The target is an ArsR family regulatory protein from Neisseria.

Target sequence: MNAVTLEMKRTAVLLKLMGNPERLAIMVLLKESERSIGELAGLLALQPTVVSKHLTRLRAEGVVDYTRYYRVLQYRLVSQQAAAVLDTLLSLGAKPKNPAGHSVQE

Starting nanobody, numbered sequentially along the chain: QVQLQESGGGLVQAGGSLRLSCAASGRTSSLYTMGWFRKAPGKEREFVAAIILILNTIYYADSVKGRFAFSRDNAKNTVYLQMNSLKPEDTAVYYCVASRKVLLKPPTQEKYDYWGQGTQVTVSS

This is the structural model for those sequences.
Amino acid sequence: MNAVTLEMKRTAVLLKLMGNPERLAIMVLLKESERSIGELAGLLALQPTVVSKHLTRLRAEGVVDYTRYYRVLQYRLVSQQAAAVLDTLLSLGAKPKNPAGHSVQE
Amino acid sequence: QVQLQESGGGLVQAGGSLRLSCAASGRTSSLYTMGWFRKAPGKEREFVAAIILILNTIYYADSVKGRFAFSRDNAKNTVYLQMNSLKPEDTAVYYCVASRKVLLKPPTQEKYDYWGQGTQVTVSS
Repeated sequence: MNAVTLEMKRTAVLLKLMGNPERLAIMVLLKESERSIGELAGLLALQPTVVSKHLTRLRAEGVVDYTRYYRVLQYRLVSQQAAAVLDTLLSLGAKPKNPAGHSVQE
Repeated sequence: QVQLQESGGGLVQAGGSLRLSCAASGRTSSLYTMGWFRKAPGKEREFVAAIILILNTIYYADSVKGRFAFSRDNAKNTVYLQMNSLKPEDTAVYYCVASRKVLLKPPTQEKYDYWGQGTQVTVSS
């Protein structure tokens, strides 16, 4: 398998991970700041076990990691590729469509 | 401490359109979801539409899908509900709502921390 095929596989895995709304939300929240499982579960109104399973999958692919503070794991987004994709998606959604030359004007 | 101010309600004939606005002020950086509920006479409050701000993802109740369009403007912390093809059944008080949670499903009303005072929409037949 050549280097291009391996790169495409890695990219496809990242996109599959991001294709889940709960994982996407976790990634965006961790892009904002480090957070524990409990904090993520609270912000998302999800069970901590559901969040933990998502974080395990994200960590296995190098998307997130944690630092241990006593009994608490503080997760962070560590994949620069994931952060760049999120930046792009969020910036596209933040810009309203310019109506120049067509369509509905208010 | 977030205040929500609705505007744009009124009286309209069936088939008509209205555009509701909601401006948020105060500690708006704590908000992750904004949306709309409505309360018709004799009915429970009903979810209408919401946006998950950090994902820029919009979702609608089935009863309004295709007729209502939720949007967000360059004026930060303001959301809009364009209501087209209005029916008498859409008559209600419409409340702007906001949550400090990322609400990935149309949740029950208690998940929303902040509520506006409401704006009346009346659709005559």

All structures and binding changes described here come from computation, not experiment.

The first variant combines Tyr32Met in CDR1 with Leu55Val in CDR2. Tyr32 rests against the target's Leu29, Glu32 and Leu43 and hydrogen-bonds to Glu32 and Arg35, while Leu55 meets target Leu24 and Ala25. The result is a predicted loss. The binder shifts, with Met32 touching only Leu29 and Val55 moving to Val28. Methionine cannot replace the hydroxyl's hydrogen bonds, which may contribute.

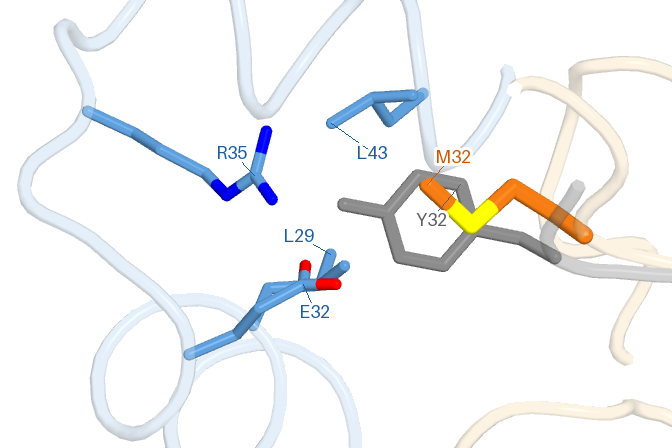
Tyr32Met beside target Leu29, Glu32, Arg35 and Leu43, with the old side chain gray, the new one orange and the target's residues blue. In every panel, a dashed line is a polar contact in that particular model; the text follows the consensus of the predictions, so the two can differ.

Asn56Asp in CDR2 and Leu104Ala in CDR3 replace residues that lie against target Gly93 and Glu22, respectively. This variant is predicted to bind much worse. No reliable binding mode emerges, and either the added charge or the lost hydrophobic bulk could be responsible.

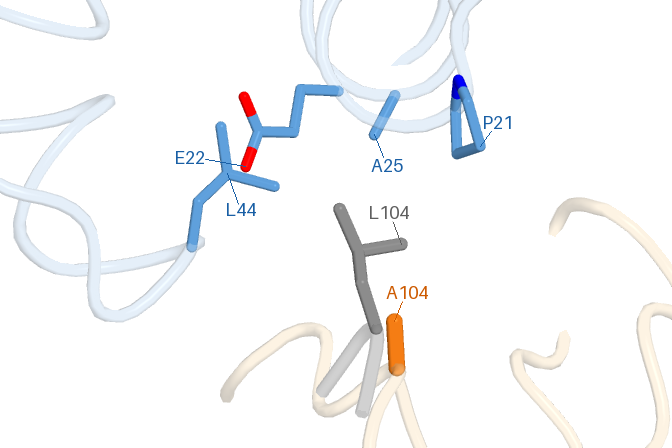
Leu104Ala, overlaid on the earlier pose, near target Pro21, Glu22, Ala25 and Leu44.

Leu55Ala and Leu104Pro alter the leucines contacting target Leu24 and Ala25 on one side and Glu22 on the other. The pair underperforms badly in silico. Its placement is uncertain; both mutations remove nonpolar surface, and proline may also distort CDR3.

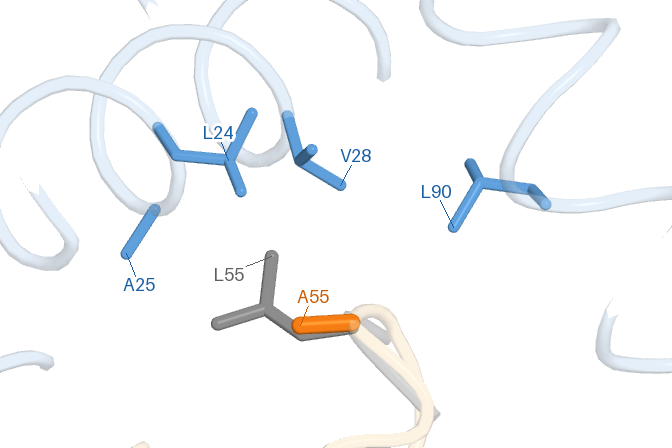
Leu55Ala, overlaid on the earlier pose, near target Leu24, Ala25, Val28 and Leu90.

Tyr32Asn and Leu55Ile change the hydrogen-bonding tyrosine and the leucine facing target Leu24 and Ala25. Together they are expected to reduce affinity. In a shifted pose, Asn32 only grazes target Leu43, and Ile55 moves to Val28. Asparagine is polar, but probably too short to stand in for tyrosine.

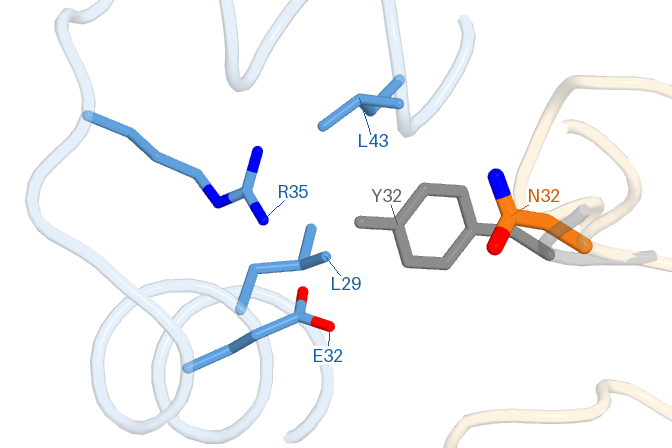
Tyr32Asn with target Leu29, Glu32, Arg35 and Leu43.

Ile54Phe changes a CDR2 residue touching target Val28 and Leu29. It comes with Tyr59Asp in CDR2 and Pro107Ala in CDR3, where neither original residue makes lasting contact. The combination yields a predicted gain and becomes the working design. The binder repositions, Phe54 keeps Val28, and Leu55 leaves target Leu24. An aromatic ring may suit this nonpolar patch, but the contacts do not explain the gain or single out a mutation.

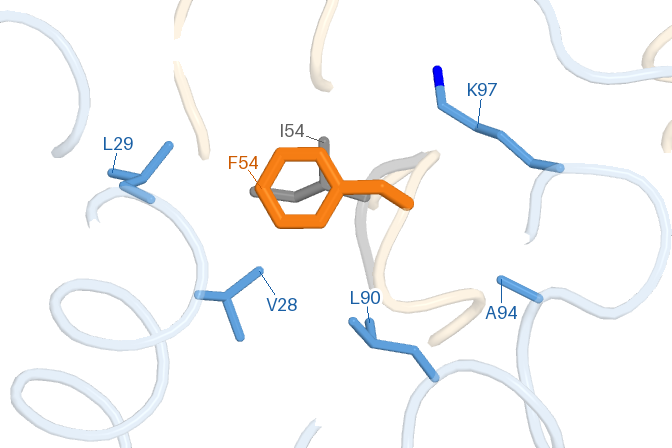
Ile54Phe, with the old binder overlaid on the new pose, near target Val28, Leu29 and Leu90.

Leu53Trp, at a CDR2 position without stable contact, joins Phe54Glu and Leu104Asp, which replace the partners of target Val28 and Glu22. A large predicted loss follows. No dependable pose is found, plausibly because one carboxylate would face nonpolar surface and the other a like charge.

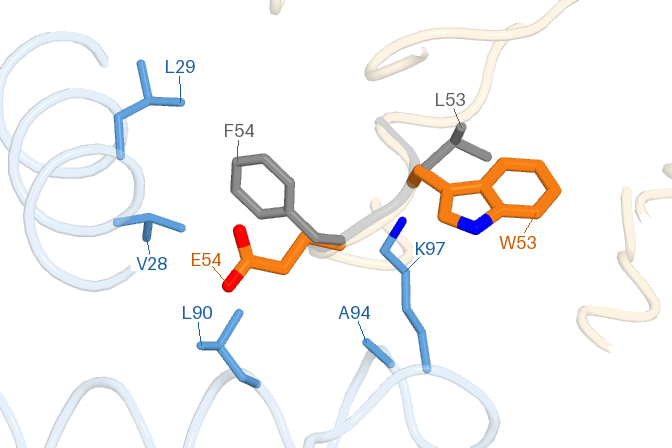
Phe54Glu and Leu53Trp, overlaid on the earlier pose, near target Val28, Leu29 and Leu90.

Asn56Gly and Lys101Gly remove side chains from two backbone-binding residues. Asn56 touches and hydrogen-bonds to target Gly93, while Lys101 in CDR3 bonds to Gly42 and leans on Leu43. Affinity is expected to fall sharply. The complex cannot be modelled with confidence, perhaps because these anchors are lost and the loops become more flexible.

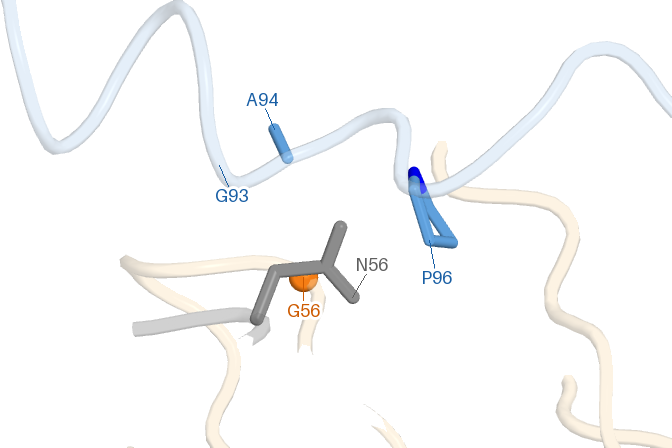
Asn56Gly beside target Gly93, Ala94 and Pro96.

Ser29Asp in CDR1 and Leu53Ile affect binder residues with no persistent target contact. The variant underperforms in silico. The pose moves, but neither new residue engages the target, so the contacts leave the loss unexplained.

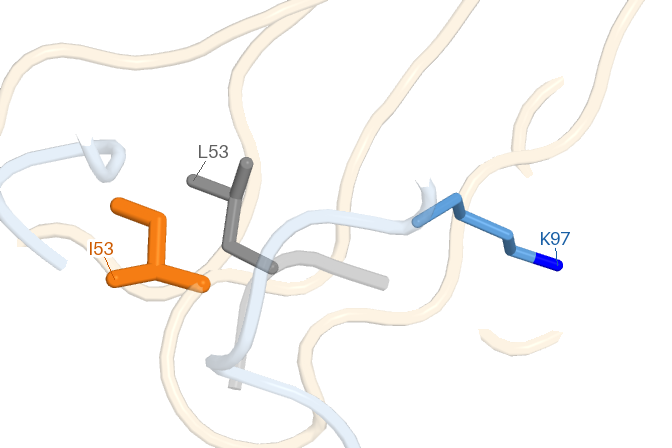
Leu53Ile with target Lys97.

Ser29Gly, at the same noncontacting position, accompanies Tyr32Met and Phe54Thr, which replace the ring bonded to target Glu32 and Arg35 and the ring on Val28. This design is predicted to bind worse. Met32 retains target Leu29 and Leu43 without the hydrogen bonds, and Thr54 merely brushes Val28, Glu32 and Leu90. As the binder shifts, Leu55 picks up Ala25 and Lys101 loses Leu43. Giving up both rings probably loosens the fit.

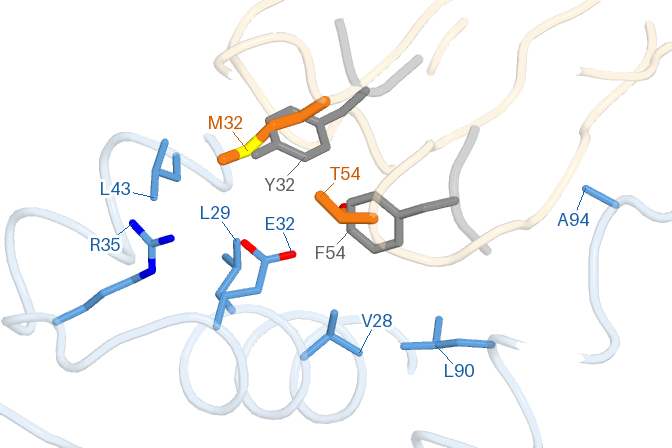
Tyr32Met and Phe54Thr among target Val28, Leu29, Glu32, Arg35 and Leu43.

Lys111Leu changes a CDR3 residue lying against target Ala45. The mutation is expected to enhance affinity and is carried into the working design. Leu111 keeps that contact, and the pose adjusts: Phe54 reaches target Leu90, Leu55 regains Leu24, and binder Asn74 hydrogen-bonds to the Ala94 backbone. Leucine likely suits alanine's methyl group better than a charged residue does, though the benefit may also come from the repositioning.

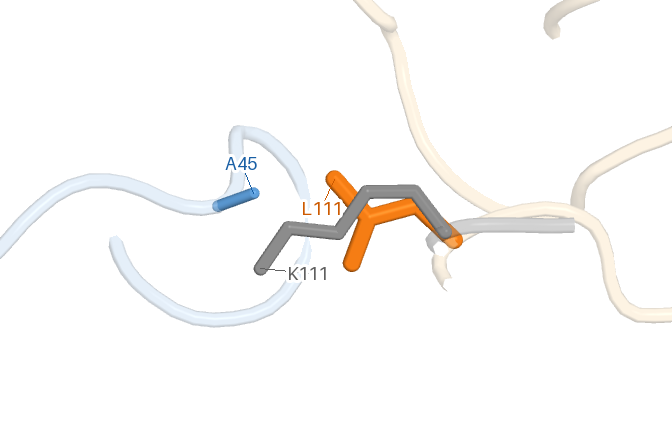
Lys111Leu beside target Ala45.

Asp59Tyr restores the original tyrosine, and Thr108Pro alters CDR3; neither outgoing residue holds a steady contact. The variant outperforms the working design in silico and replaces it. The new residues make no lasting contact either, but the binder shifts so that Phe54 and Leu104 both reach target Ala25. An indirect effect is likely, such as proline restraining the loop, although the two mutations cannot be separated.

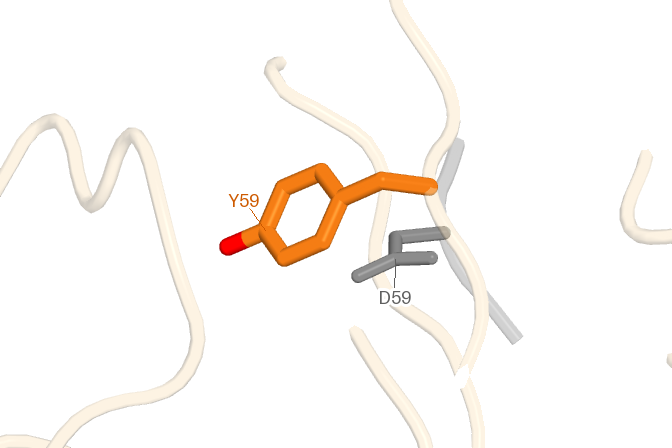
Asp59Tyr, with no target residue near enough to be drawn.

Lys101Trp and Leu104Tyr put aromatic rings in place of the lysine at target Gly42 and Leu43 and the leucine on Glu22 and Ala25. The predicted loss is large. No convincing pose remains, suggesting crowding, loss of the lysine's hydrogen bond, or both.

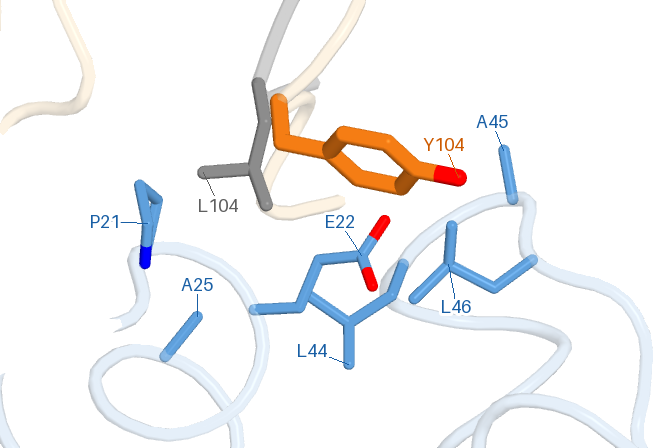
Leu104Tyr, overlaid on the earlier pose, near target Pro21, Glu22, Ala25 and Leu44.

Val102Ile changes a CDR3 residue that nestles against target Leu29 and Leu44 and forms a main-chain hydrogen bond with Leu43. Leu104Met changes the partner of Glu22 and Ala25. Though conservative, the pair is predicted to bind far worse. Ile102 keeps valine's contacts and adds Ala25, while Met104 trades Ala25 for Pro21. Elsewhere, Leu55 loses target Leu24 and Asn56 no longer sits against Gly93, so reshaping CDR3 may unseat CDR2.

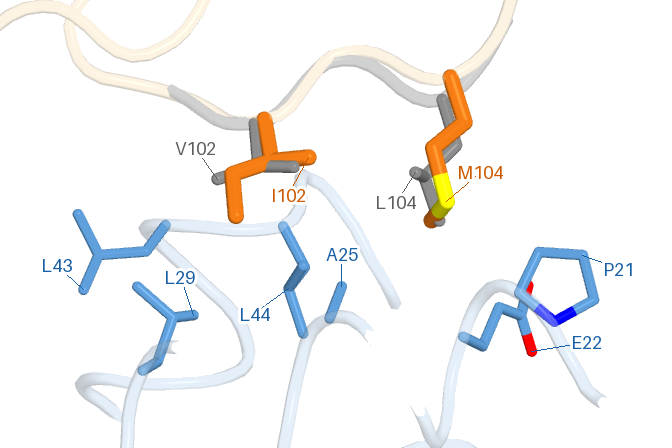
Val102Ile and Leu104Met among target Pro21, Glu22, Ala25, Leu29, Leu43 and Leu44.

Val102Asn alone replaces the valine between target Leu29 and Leu44 with a polar residue of similar size. It is expected to reduce affinity greatly. The binder has no well-defined placement, probably because burying an amide among leucines costs its hydrogen bonds to water.

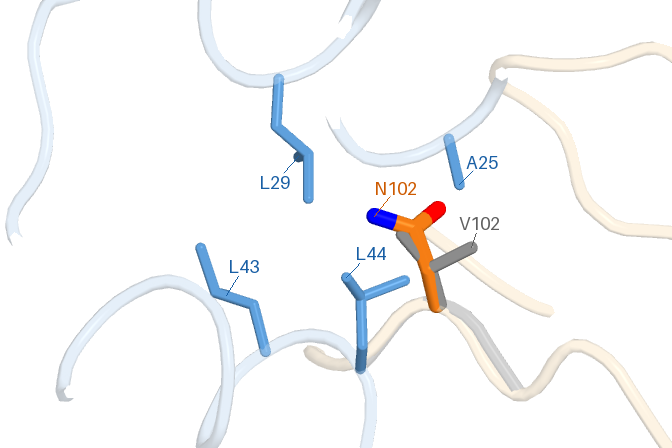
Val102Asn, overlaid on the earlier pose, near target Ala25, Leu29, Leu43 and Leu44.

Phe54Thr removes the ring on target Ala25, Val28 and Leu90, while Leu104Phe enlarges the residue on Glu22 and Ala25. The outcome is a steep predicted loss. Phe104 adds target Pro21 and Leu44, but Thr54 makes only glancing contacts, Leu55 loses Leu89 and Leu90, and Val102 loses Leu29. Extra contact at one position apparently cannot offset looser packing elsewhere.

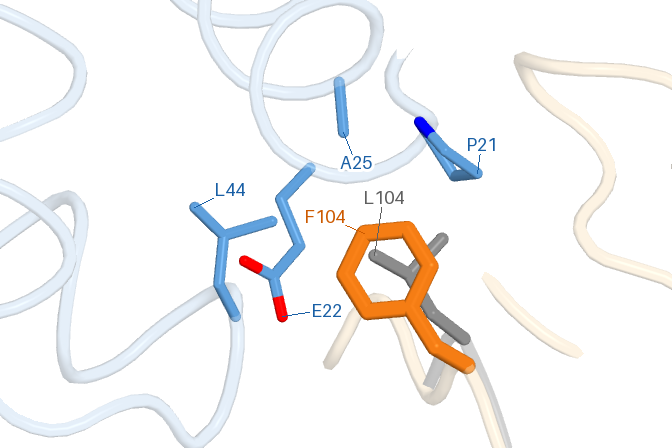
Leu104Phe with target Pro21, Glu22, Ala25 and Leu44.

Tyr32Phe deletes the hydroxyl bonded to target Glu32, Lys101Arg changes the donor to Gly42, and Leu103Tyr enlarges a CDR3 residue that skims Ala45. The variant underperforms severely in silico. Without a trustworthy pose the cause is unclear, though keeping a ring and a positive charge does not suffice in this combination.

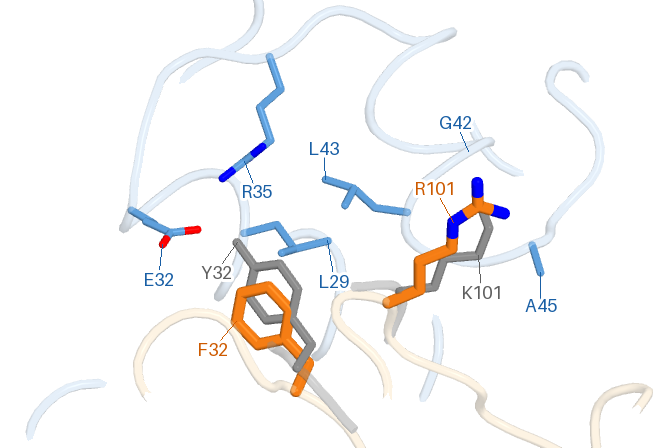
Tyr32Phe and Lys101Arg near target Leu29, Glu32, Arg35, Gly42 and Leu43.

Phe54Leu, Asn56Ser and Leu104Gly shrink the residues contacting target Ala25, Val28 and Leu90, Gly93, and Glu22 and Ala25, respectively. Predicted binding is much worse. In a shifted pose, Ser56 preserves the Gly93 hydrogen bond, but Leu54 holds only Val28 and Gly104 has no stable contact. Lost nonpolar packing is the likelier cause.

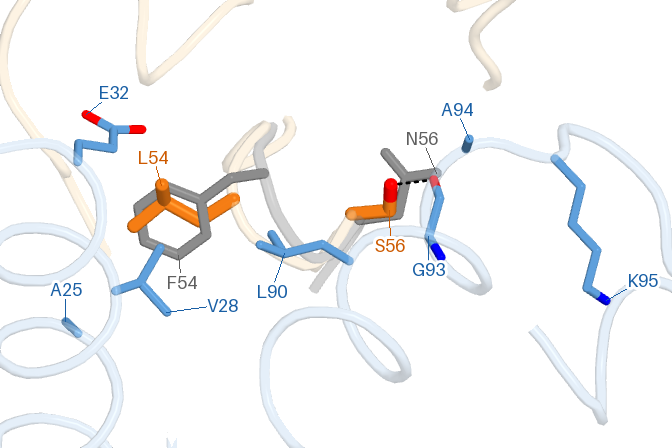
Phe54Leu and Asn56Ser near target Ala25, Val28, Leu90 and Gly93.

The best design carries Ile54Phe, Pro107Ala, Thr108Pro and Lys111Leu. It has a confidently modelled interface and is predicted to bind far better than the starting nanobody.

Its sequence: QVQLQESGGGLVQAGGSLRLSCAASGRTSSLYTMGWFRKAPGKEREFVAAIILFLNTIYYADSVKGRFAFSRDNAKNTVYLQMNSLKPEDTAVYYCVASRKVLLKPAPQELYDYWGQGTQVTVSS

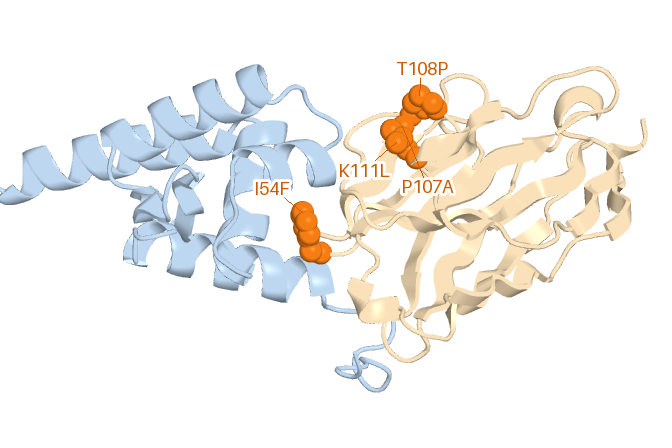
The whole final complex, with the target pale blue, the binder pale orange and side chains that differ from the start as orange spheres.

On this target, the predictions favor closely fitted hydrophobic side chains over a largely helical surface. Binder Phe54 covers target Ala25, Val28 and Leu90; Leu55 meets Leu24, Leu89 and Leu90; Val102 fits against Leu29 and Leu44; and Leu104 lies on Glu22 and Ala25. Near target Ala45, leucine is preferred to lysine at binder position 111.

The favored design also keeps hydrogen bonds from binder Tyr32 to target Glu32, from Asn56 and Lys101 to the backbones of Gly93 and Gly42, and between the main chains of Val102 and target Leu43.

The clearest thing to avoid is a polar residue such as asparagine at binder position 102. The predictions also discourage small or acidic residues at 54 and replacement of Tyr32, Leu55, Lys101 or Leu104, although those changes are only tried alongside others. Even noncontacting positions deserve attention, since mutations there can shift the pose and move predicted affinity in either direction.